Interviewer: The target is an ABC transporter ATP-binding protein from Enterobacterales: MQRELEQLPQLLEDLEAKLEALQTQVADASFFSQPHEQTQKVLADMAAAEQELEQAFERWEYLEALKNGG

The starting binder is: MDRLLRFRLRRLLRFLRQFIFYAAILIQLRQYMDNDGDDDDEDDDDDDDDSTEDLRDILRYFEEKFREKVRKVRAVWVELRELLREERRRQ

Here is the predicted structure of the unmutated complex.
């Protein structure tokens, strides 16, 4: 059964890994020494991944509630 | 019921982890700006340095994100407490 519920755990893991990689770049000691364009791109990518992750969590929680509620 | 509680706890832990990350970056960025700026009281010009303005924009971004995460953590925490309180009342 190819449901959204089956895809969400993998999506969450992918997003968490992407976010963690970006956060590692931001936490690097030389990150703020980079050109502004580079820092802004990493921050934008991080913000997008974070929003997608939050939306995925909300979607998963909602679908699980519907499944249990009928 | 346990599944909904588990999801809310997982969300809370995720938000808390992000909160800790943003707090750490804010501290690191403020230290970087203080060290690099090396405050010379005569240089109180507010539009004199392009790199300082870029870093201030980044600082403002992380401050806004930090405040957003605090609000979300509090909202989920309040919701979680109400779920636990209701479950106790039913028993």
């Amino acid at each position: 059964m190819q449901r959204e519920l089956e895809q969400l755990p993998q999506l969450l893991e992918d997003l968490e890994a992407k976010l963690e990689a970006l956060q590692t770049q931001v936490a690097d000691a030389s990150f703020f020494s980079q050109p502004h364009e580079q820092t802004q791109k990493v921050l934008a990518d991080m913000a997008a991944a974070e929003q997608e992750l939050e939306q995925a969590f909300e979607r998963w929680e909602y679908l699980e509630a519907l499944k249990n509620g009928g | 019921m346990d599944r909904l509680l588990r999801f809310r706890l997982r969300r809370l832990l995720r938000f808390l982890r992000q909160f800790i990350f943003y707090a750490a970056i804010l501290i690191q960025l403020r230290q970087y700006m203080d060290n690099d700026g090396d405050d010379d009281d005569e240089d109180d010009d507010d539009d004199d340095d392009d790199s300082t303005e870029d870093l201030r924009d980044i600082l403002r971004y992380f401050e806004e994100k930090f405040r957003e995460k605090v609000r979300k953590v509090r909202a989920v925490w309040v919701e979680l407490r109400e779920l636990l309180r209701e479950e106790r009342r039913r028993q």

Designer: All structures and outcomes here are computed predictions, with no experimental confirmation.

Interviewer: I only have budget for variants that improve binding. Does the binder mutation Glu64Ala qualify?

Designer: It qualifies: predicted binding rises, making this the parent for the next step. Neither side chain at this helix 2 position steadily touches the target. The benefit may be indirect, as binder Lys65 gains a salt bridge to target Glu50.

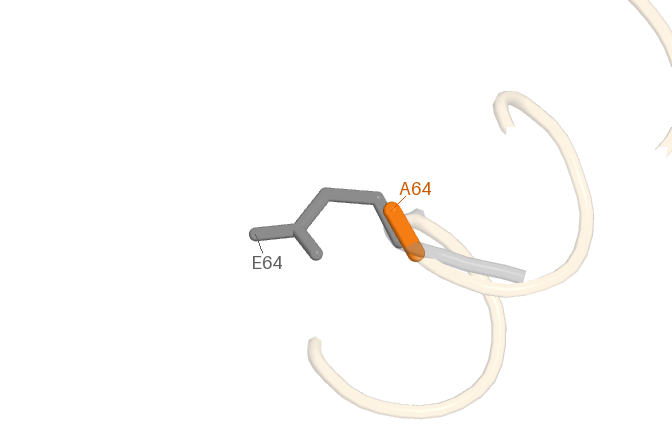
Glu64Ala, old side chain gray and new orange, with no target residue (blue in close-ups) near enough to draw. Only one of the repeated predictions is pictured each time, with dashes for its possible hydrogen bonds; the discussion ignores those that don't recur across predictions.

Interviewer: Is binding impaired by Arg11Lys, in helix 1?

Designer: No, it's predicted to be enhanced, so lysine stays. Both residues lie against target Phe57, and arginine's salt bridge to target Glu61 disappears, so the contacts don't explain the gain.

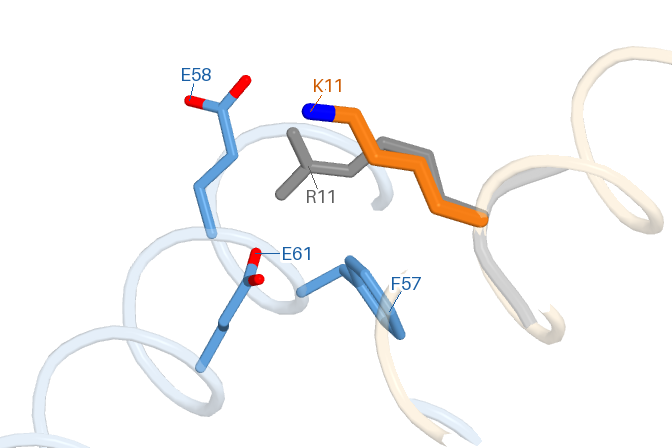
Arg11Lys with target Phe57, Glu58 and Glu61.

Interviewer: Relative to the parent, would Phe7Lys be expected to raise or lower binding?

Designer: Lower it, most likely. In helix 1, the phenylalanine covers target Phe57, Trp60, Glu61 and Glu64. Lysine offers just a salt bridge to that Glu64, probably too little to replace the nonpolar packing.

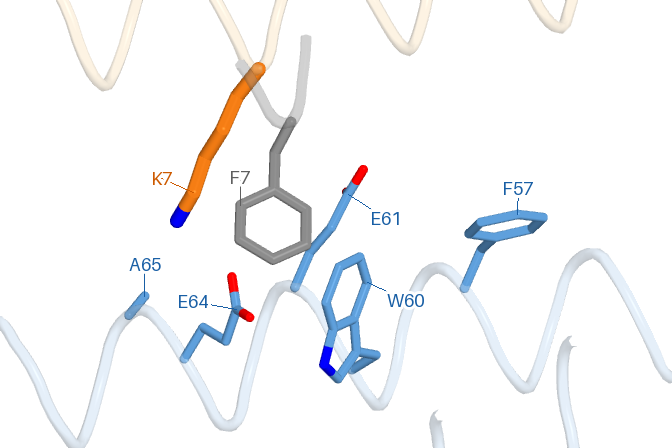
Phe7Lys with target Phe57, Trp60, Glu61 and Glu64.

Interviewer: Does Phe7His earn a place in my budget?

Designer: It doesn't; predicted binding goes down. Histidine still meets target Trp60 and Glu61 but misses Phe57 and Glu64. Its smaller, more polar ring seems less suited to this aromatic patch.

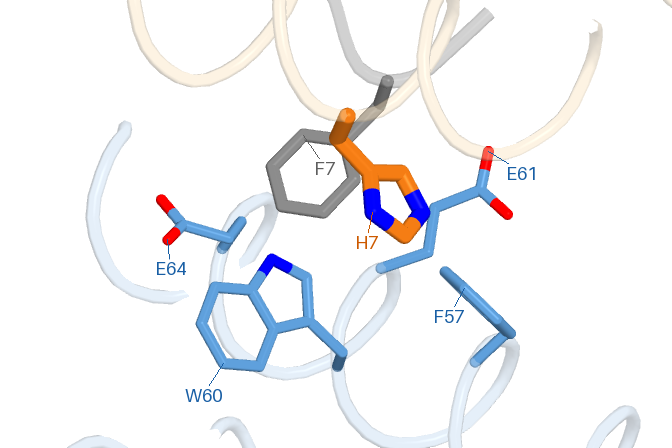
Phe7His with target Phe57, Trp60, Glu61 and Glu64.

Interviewer: Does Lys11Leu impair binding?

Designer: Yes, severely, in the prediction. Leucine retains the contact with target Phe57, but binder Arg14 slips off that ring and binder Tyr22 stops packing against target Glu50. Removing a positive charge near the target's glutamates may also contribute.

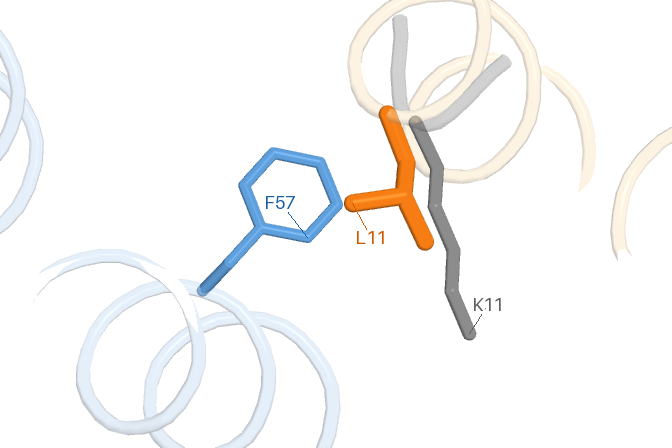
Lys11Leu with target Phe57.

Interviewer: Should Phe7Leu+Ser51Arg+Ile58Thr raise or lower binding?

Designer: Raise it, the prediction says, and all three carry forward. Binder Leu7 still covers target Phe57, Trp60 and Glu61. In helix 2, Arg51 grazes target Phe32 and Ser33, where serine made no steady contact, while Thr58 keeps target Phe32 but loses Leu43. No single mutation can take the credit.

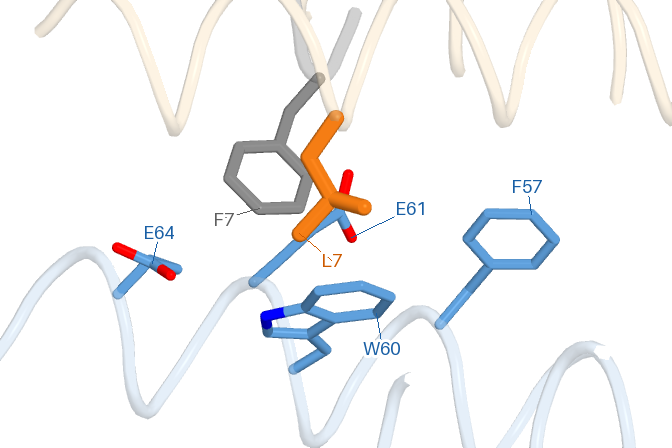
Phe7Leu with target Phe57, Trp60, Glu61 and Glu64.

Interviewer: Does Lys11Glu+Glu79Leu qualify as an improvement?

Designer: No, computed binding falls. Binder Lys11 bridges to target Glu61 in this parent, and glutamate replaces that attraction with a like charge. This plausibly outweighs removing binder Glu79, in helix 2, from near the same target residue, though the effects aren't separated.

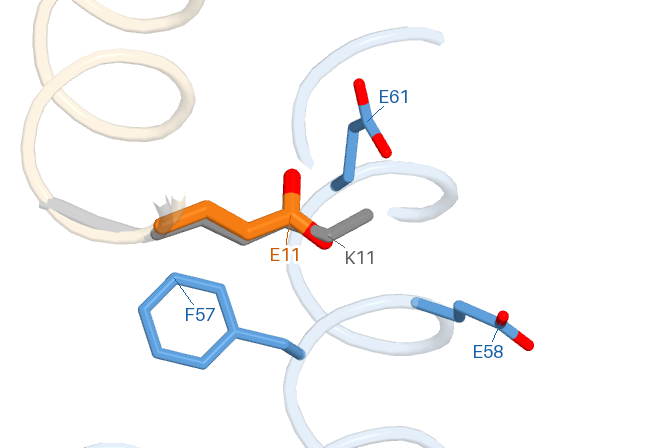
Lys11Glu with target Phe57, Glu58 and Glu61.

Interviewer: Is binding impaired by Met1Thr?

Designer: No, it's predicted to be preserved. Either residue at the binder's tip only brushes target Asn68. Without a gain, the parent stays.

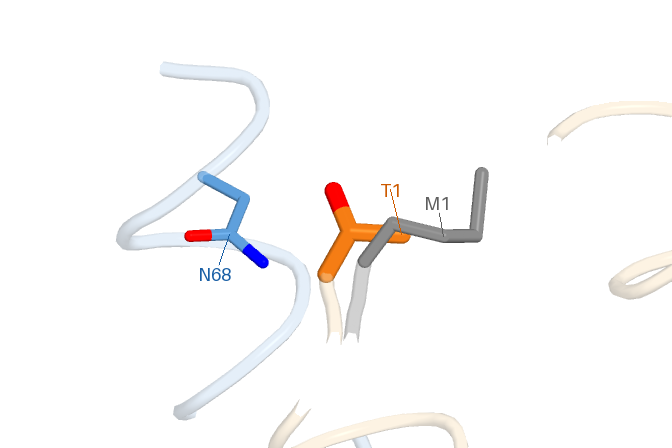
Met1Thr with target Asn68.

Interviewer: Would you expect Asp54Ile to raise or lower binding?

Designer: Neither; predicted binding is about unchanged. Both side chains reach from helix 2 to rest on target His36, suggesting that this contact doesn't need a charge.

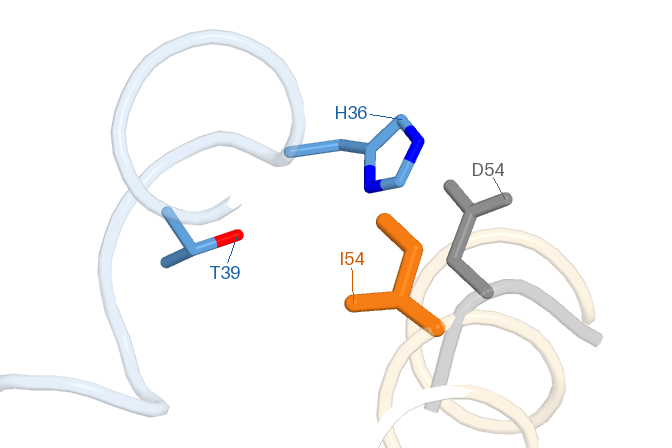
Asp54Ile with target His36 and Thr39.

Interviewer: Is Met1Leu+Arg10Val+Arg11 in place of lysine, that is, Met1Leu+Arg10Val+Lys11Arg, worth my budget?

Designer: It isn't; modelled binding drops sharply. Binder Val10 still touches target Phe57 but loses arginine's salt bridge to target Glu16, while binder positions 1 and 11 keep their contacts. The missing bridge is a suspect, but this step also reverses the favorable Arg11Lys.

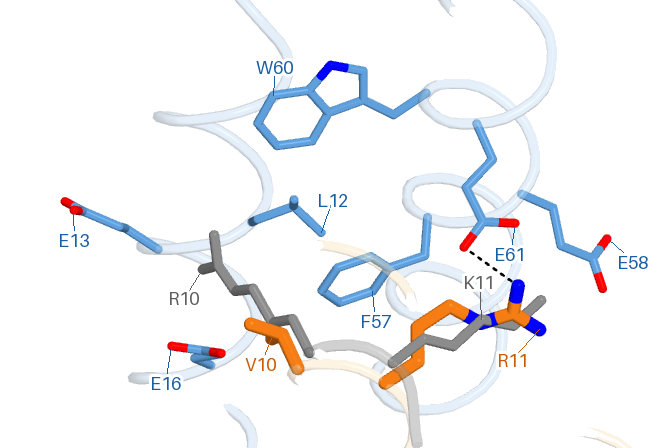
Lys11Arg+Arg10Val with target residues including Glu16, Phe57 and Glu61.

Interviewer: Does Arg3Lys weaken binding?

Designer: No, predicted binding holds about level. Near the start of helix 1, lysine adds a salt bridge to target Glu64 and avoids arginine's closeness to target Lys67. Binder Thr58 loses target Phe32, however, possibly offsetting that.

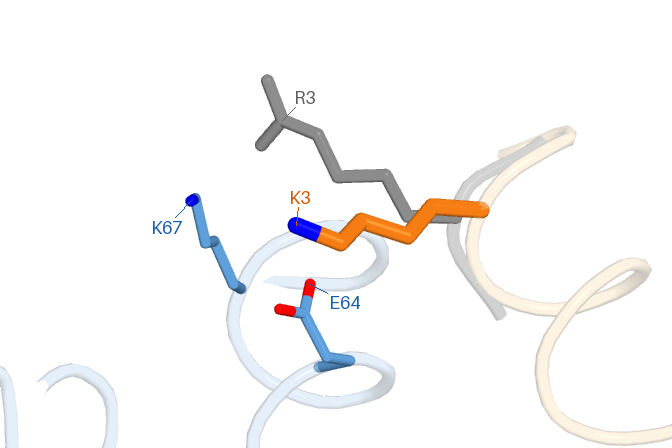
Arg3Lys with target Glu64 and Lys67.

Interviewer: Which way would Arg3Met+Leu7Ile+Ile20Asp move binding?

Designer: Up, by prediction, giving a new parent. Binder Met3 lies against target Glu64 without placing a positive charge near target Lys67. Binder Ile7 keeps target Trp60, trading Phe57 and Glu61 for Glu64. Binder position 20 has no steady contact before or after. Reduced repulsion may help, but these mutations aren't tested separately.

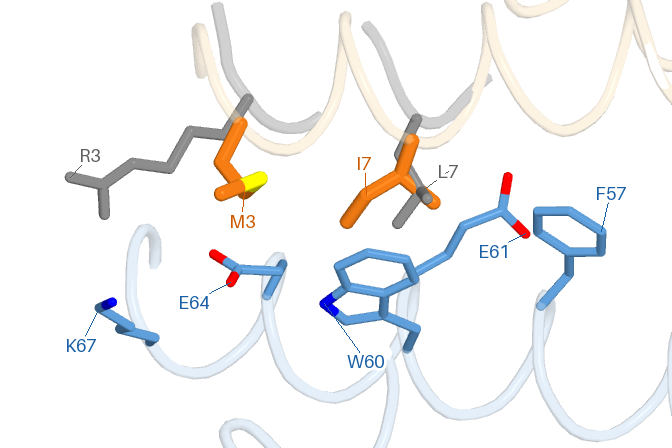
Leu7Ile+Arg3Met with target Phe57, Trp60, Glu61, Glu64 and Lys67.

Interviewer: Does Ile7Leu+Phe21Val qualify for my budget?

Designer: It doesn't; predicted binding falls steeply. Binder Phe21, in helix 1, spans target Gln23, Val26 and Met46, whereas valine reaches only Gln23. Binder Leu7 swaps target Glu64 for Glu61. Since leucine serves in an earlier parent, losing the large ring is the likelier cause.

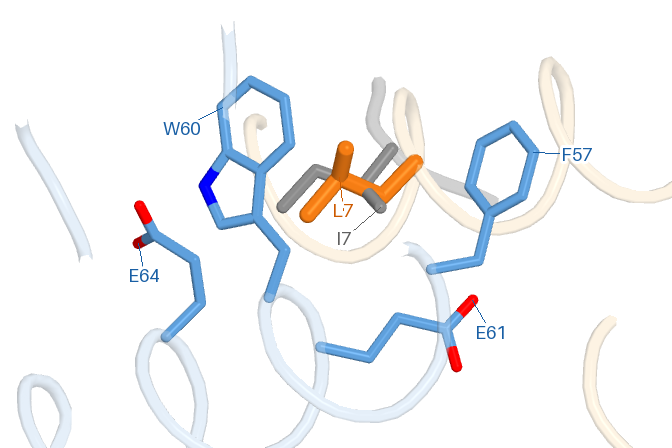
Ile7Leu with target Phe57, Trp60, Glu61 and Glu64.

Interviewer: Is binding impaired by Lys69Phe+Glu79Arg?

Designer: Not at all; it's predicted to improve, and both helix 2 mutations join the parent. Position 69 exchanges a salt bridge with target Glu54 for packing against target Glu50. Position 79 replaces a negative charge near target Glu61 with a positive one that just skims it. Either the packing or the relieved repulsion could be responsible.

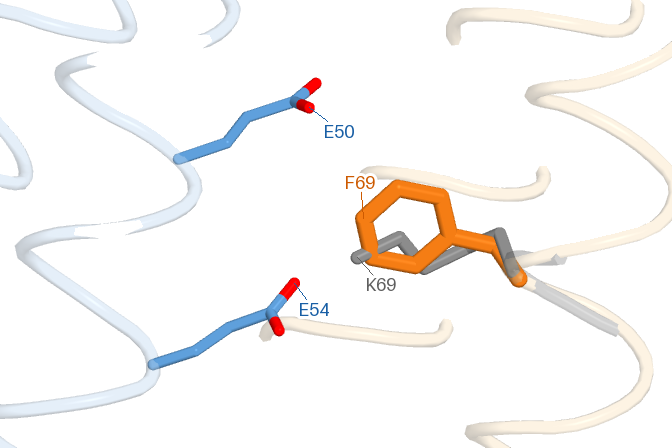
Lys69Phe with target Glu50 and Glu54.

Interviewer: Would Leu26Ile raise or lower binding?

Designer: Neither, as modelled. Both isomers lack steady target contact at this helix 1 position. Neighboring Ile25 loses touch with target Ala27, apparently at little cost.

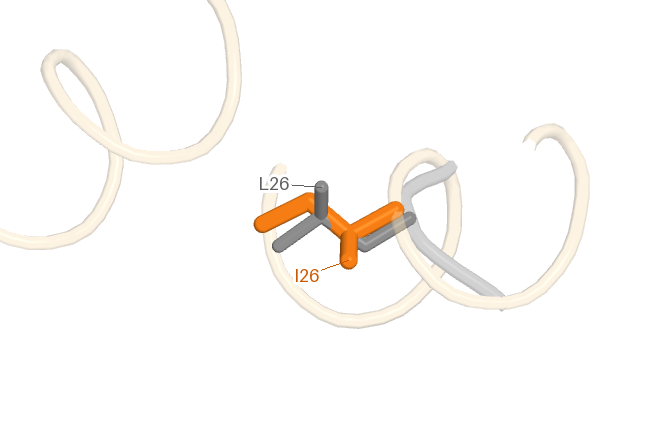
Leu26Ile, with no target residue near enough to draw.

Interviewer: Would Gln28Ala count as an improvement?

Designer: No, predicted binding is flat. Alanine removes a hydrogen bond from helix 1 to the backbone of target Ala27. That bond seems dispensable, perhaps because water can substitute.

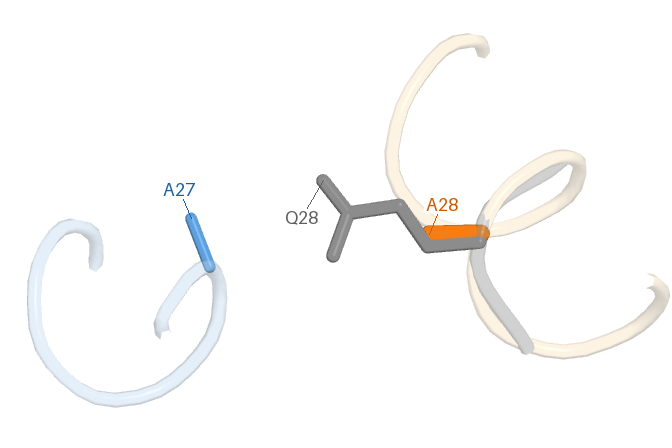
Gln28Ala with target Ala27.

Interviewer: Does binding suffer with Asp54Tyr?

Designer: No, it's expected to stay about the same. Tyrosine keeps target His36, reaches target Gln40 and hydrogen-bonds to target Thr39. As with isoleucine, a different side chain here brings no clear benefit, even with these added contacts.

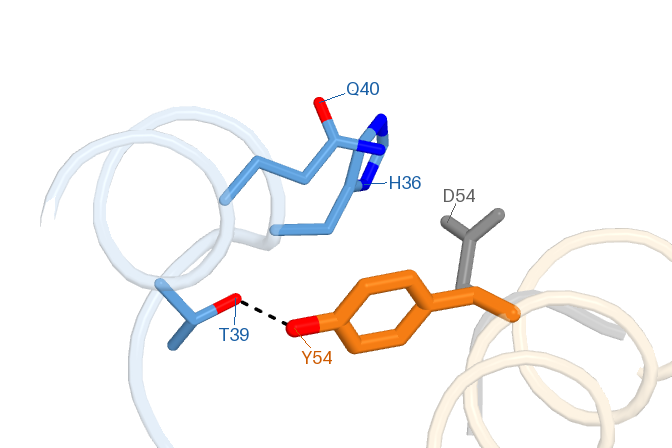
Asp54Tyr with target His36, Thr39 and Gln40.

Interviewer: Relative to the parent, would Gln28Ala+Leu29Asn+Leu84Lys raise or lower binding?

Designer: Lower it greatly, the prediction says. Binder Leu29 sits against target Phe32, which polar asparagine hardly reaches, and binder Tyr32 loses that ring too. Gln28Ala alone is neutral and binder position 84 makes no steady target contact, so Leu29Asn is the main suspect, though Leu84Lys could disturb the binder's fold.

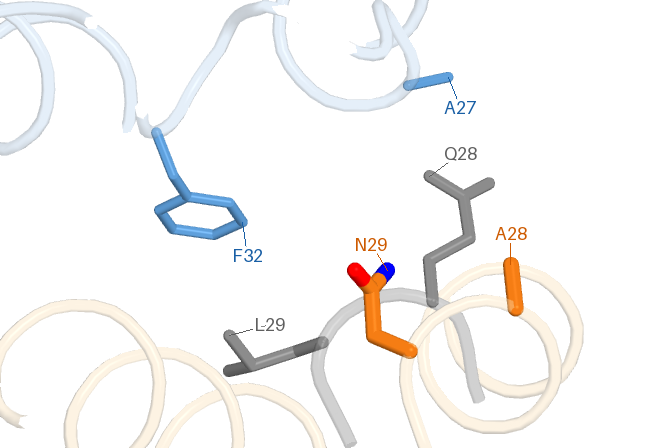
Leu29Asn+Gln28Ala with target Ala27 and Phe32.

Interviewer: Which design is best overall?

Designer: The one carrying Arg3Met+Phe7Ile+Arg11Lys+Ile20Asp+Ser51Arg+Ile58Thr+Glu64Ala+Lys69Phe+Glu79Arg. It has a confidently modelled interface and is predicted to bind far better than the starting binder.

Its sequence is: MDMLLRIRLRKLLRFLRQFDFYAAILIQLRQYMDNDGDDDDEDDDDDDDDRTEDLRDTLRYFEAKFREFVRKVRAVWVRLRELLREERRRQ

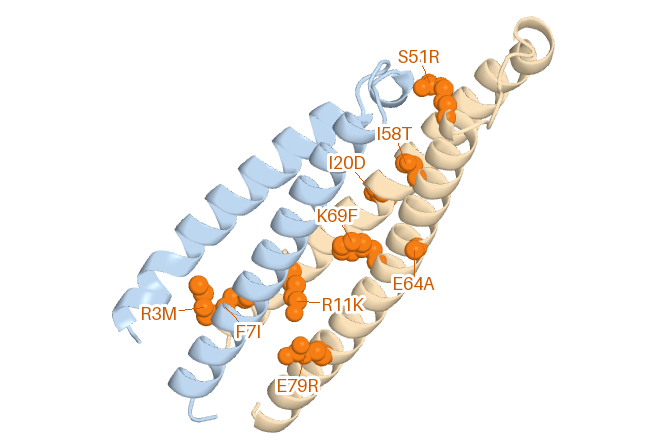
The final complex, target pale blue and binder pale orange, with side chains that differ from the start as orange spheres.

Interviewer: What does this target want from a binder?

Designer: The predictions favor positive charges along helix 1 facing the target's glutamates: binder Arg8 and Lys11 at target Glu61, and binder Arg10 and Arg14 at target Glu16. Lysine fares best of the residues tried at position 11.

They also favor nonpolar side chains on the target's hydrophobic patches: binder position 7 on target Trp60, a large residue like binder Phe21 across target Val26 and Met46, and binder Leu29 on target Phe32. Helix 2 adds Lys65 and Phe69 at target Glu50. Several of these preferences are inferred from combined mutations.

The predictions argue against polar residues at binder positions 7 and 29, shrinking position 21, and removing the positive charge at 10 or 11. The single mutations tried at binder positions 1, 26, 28 and 54 make little difference.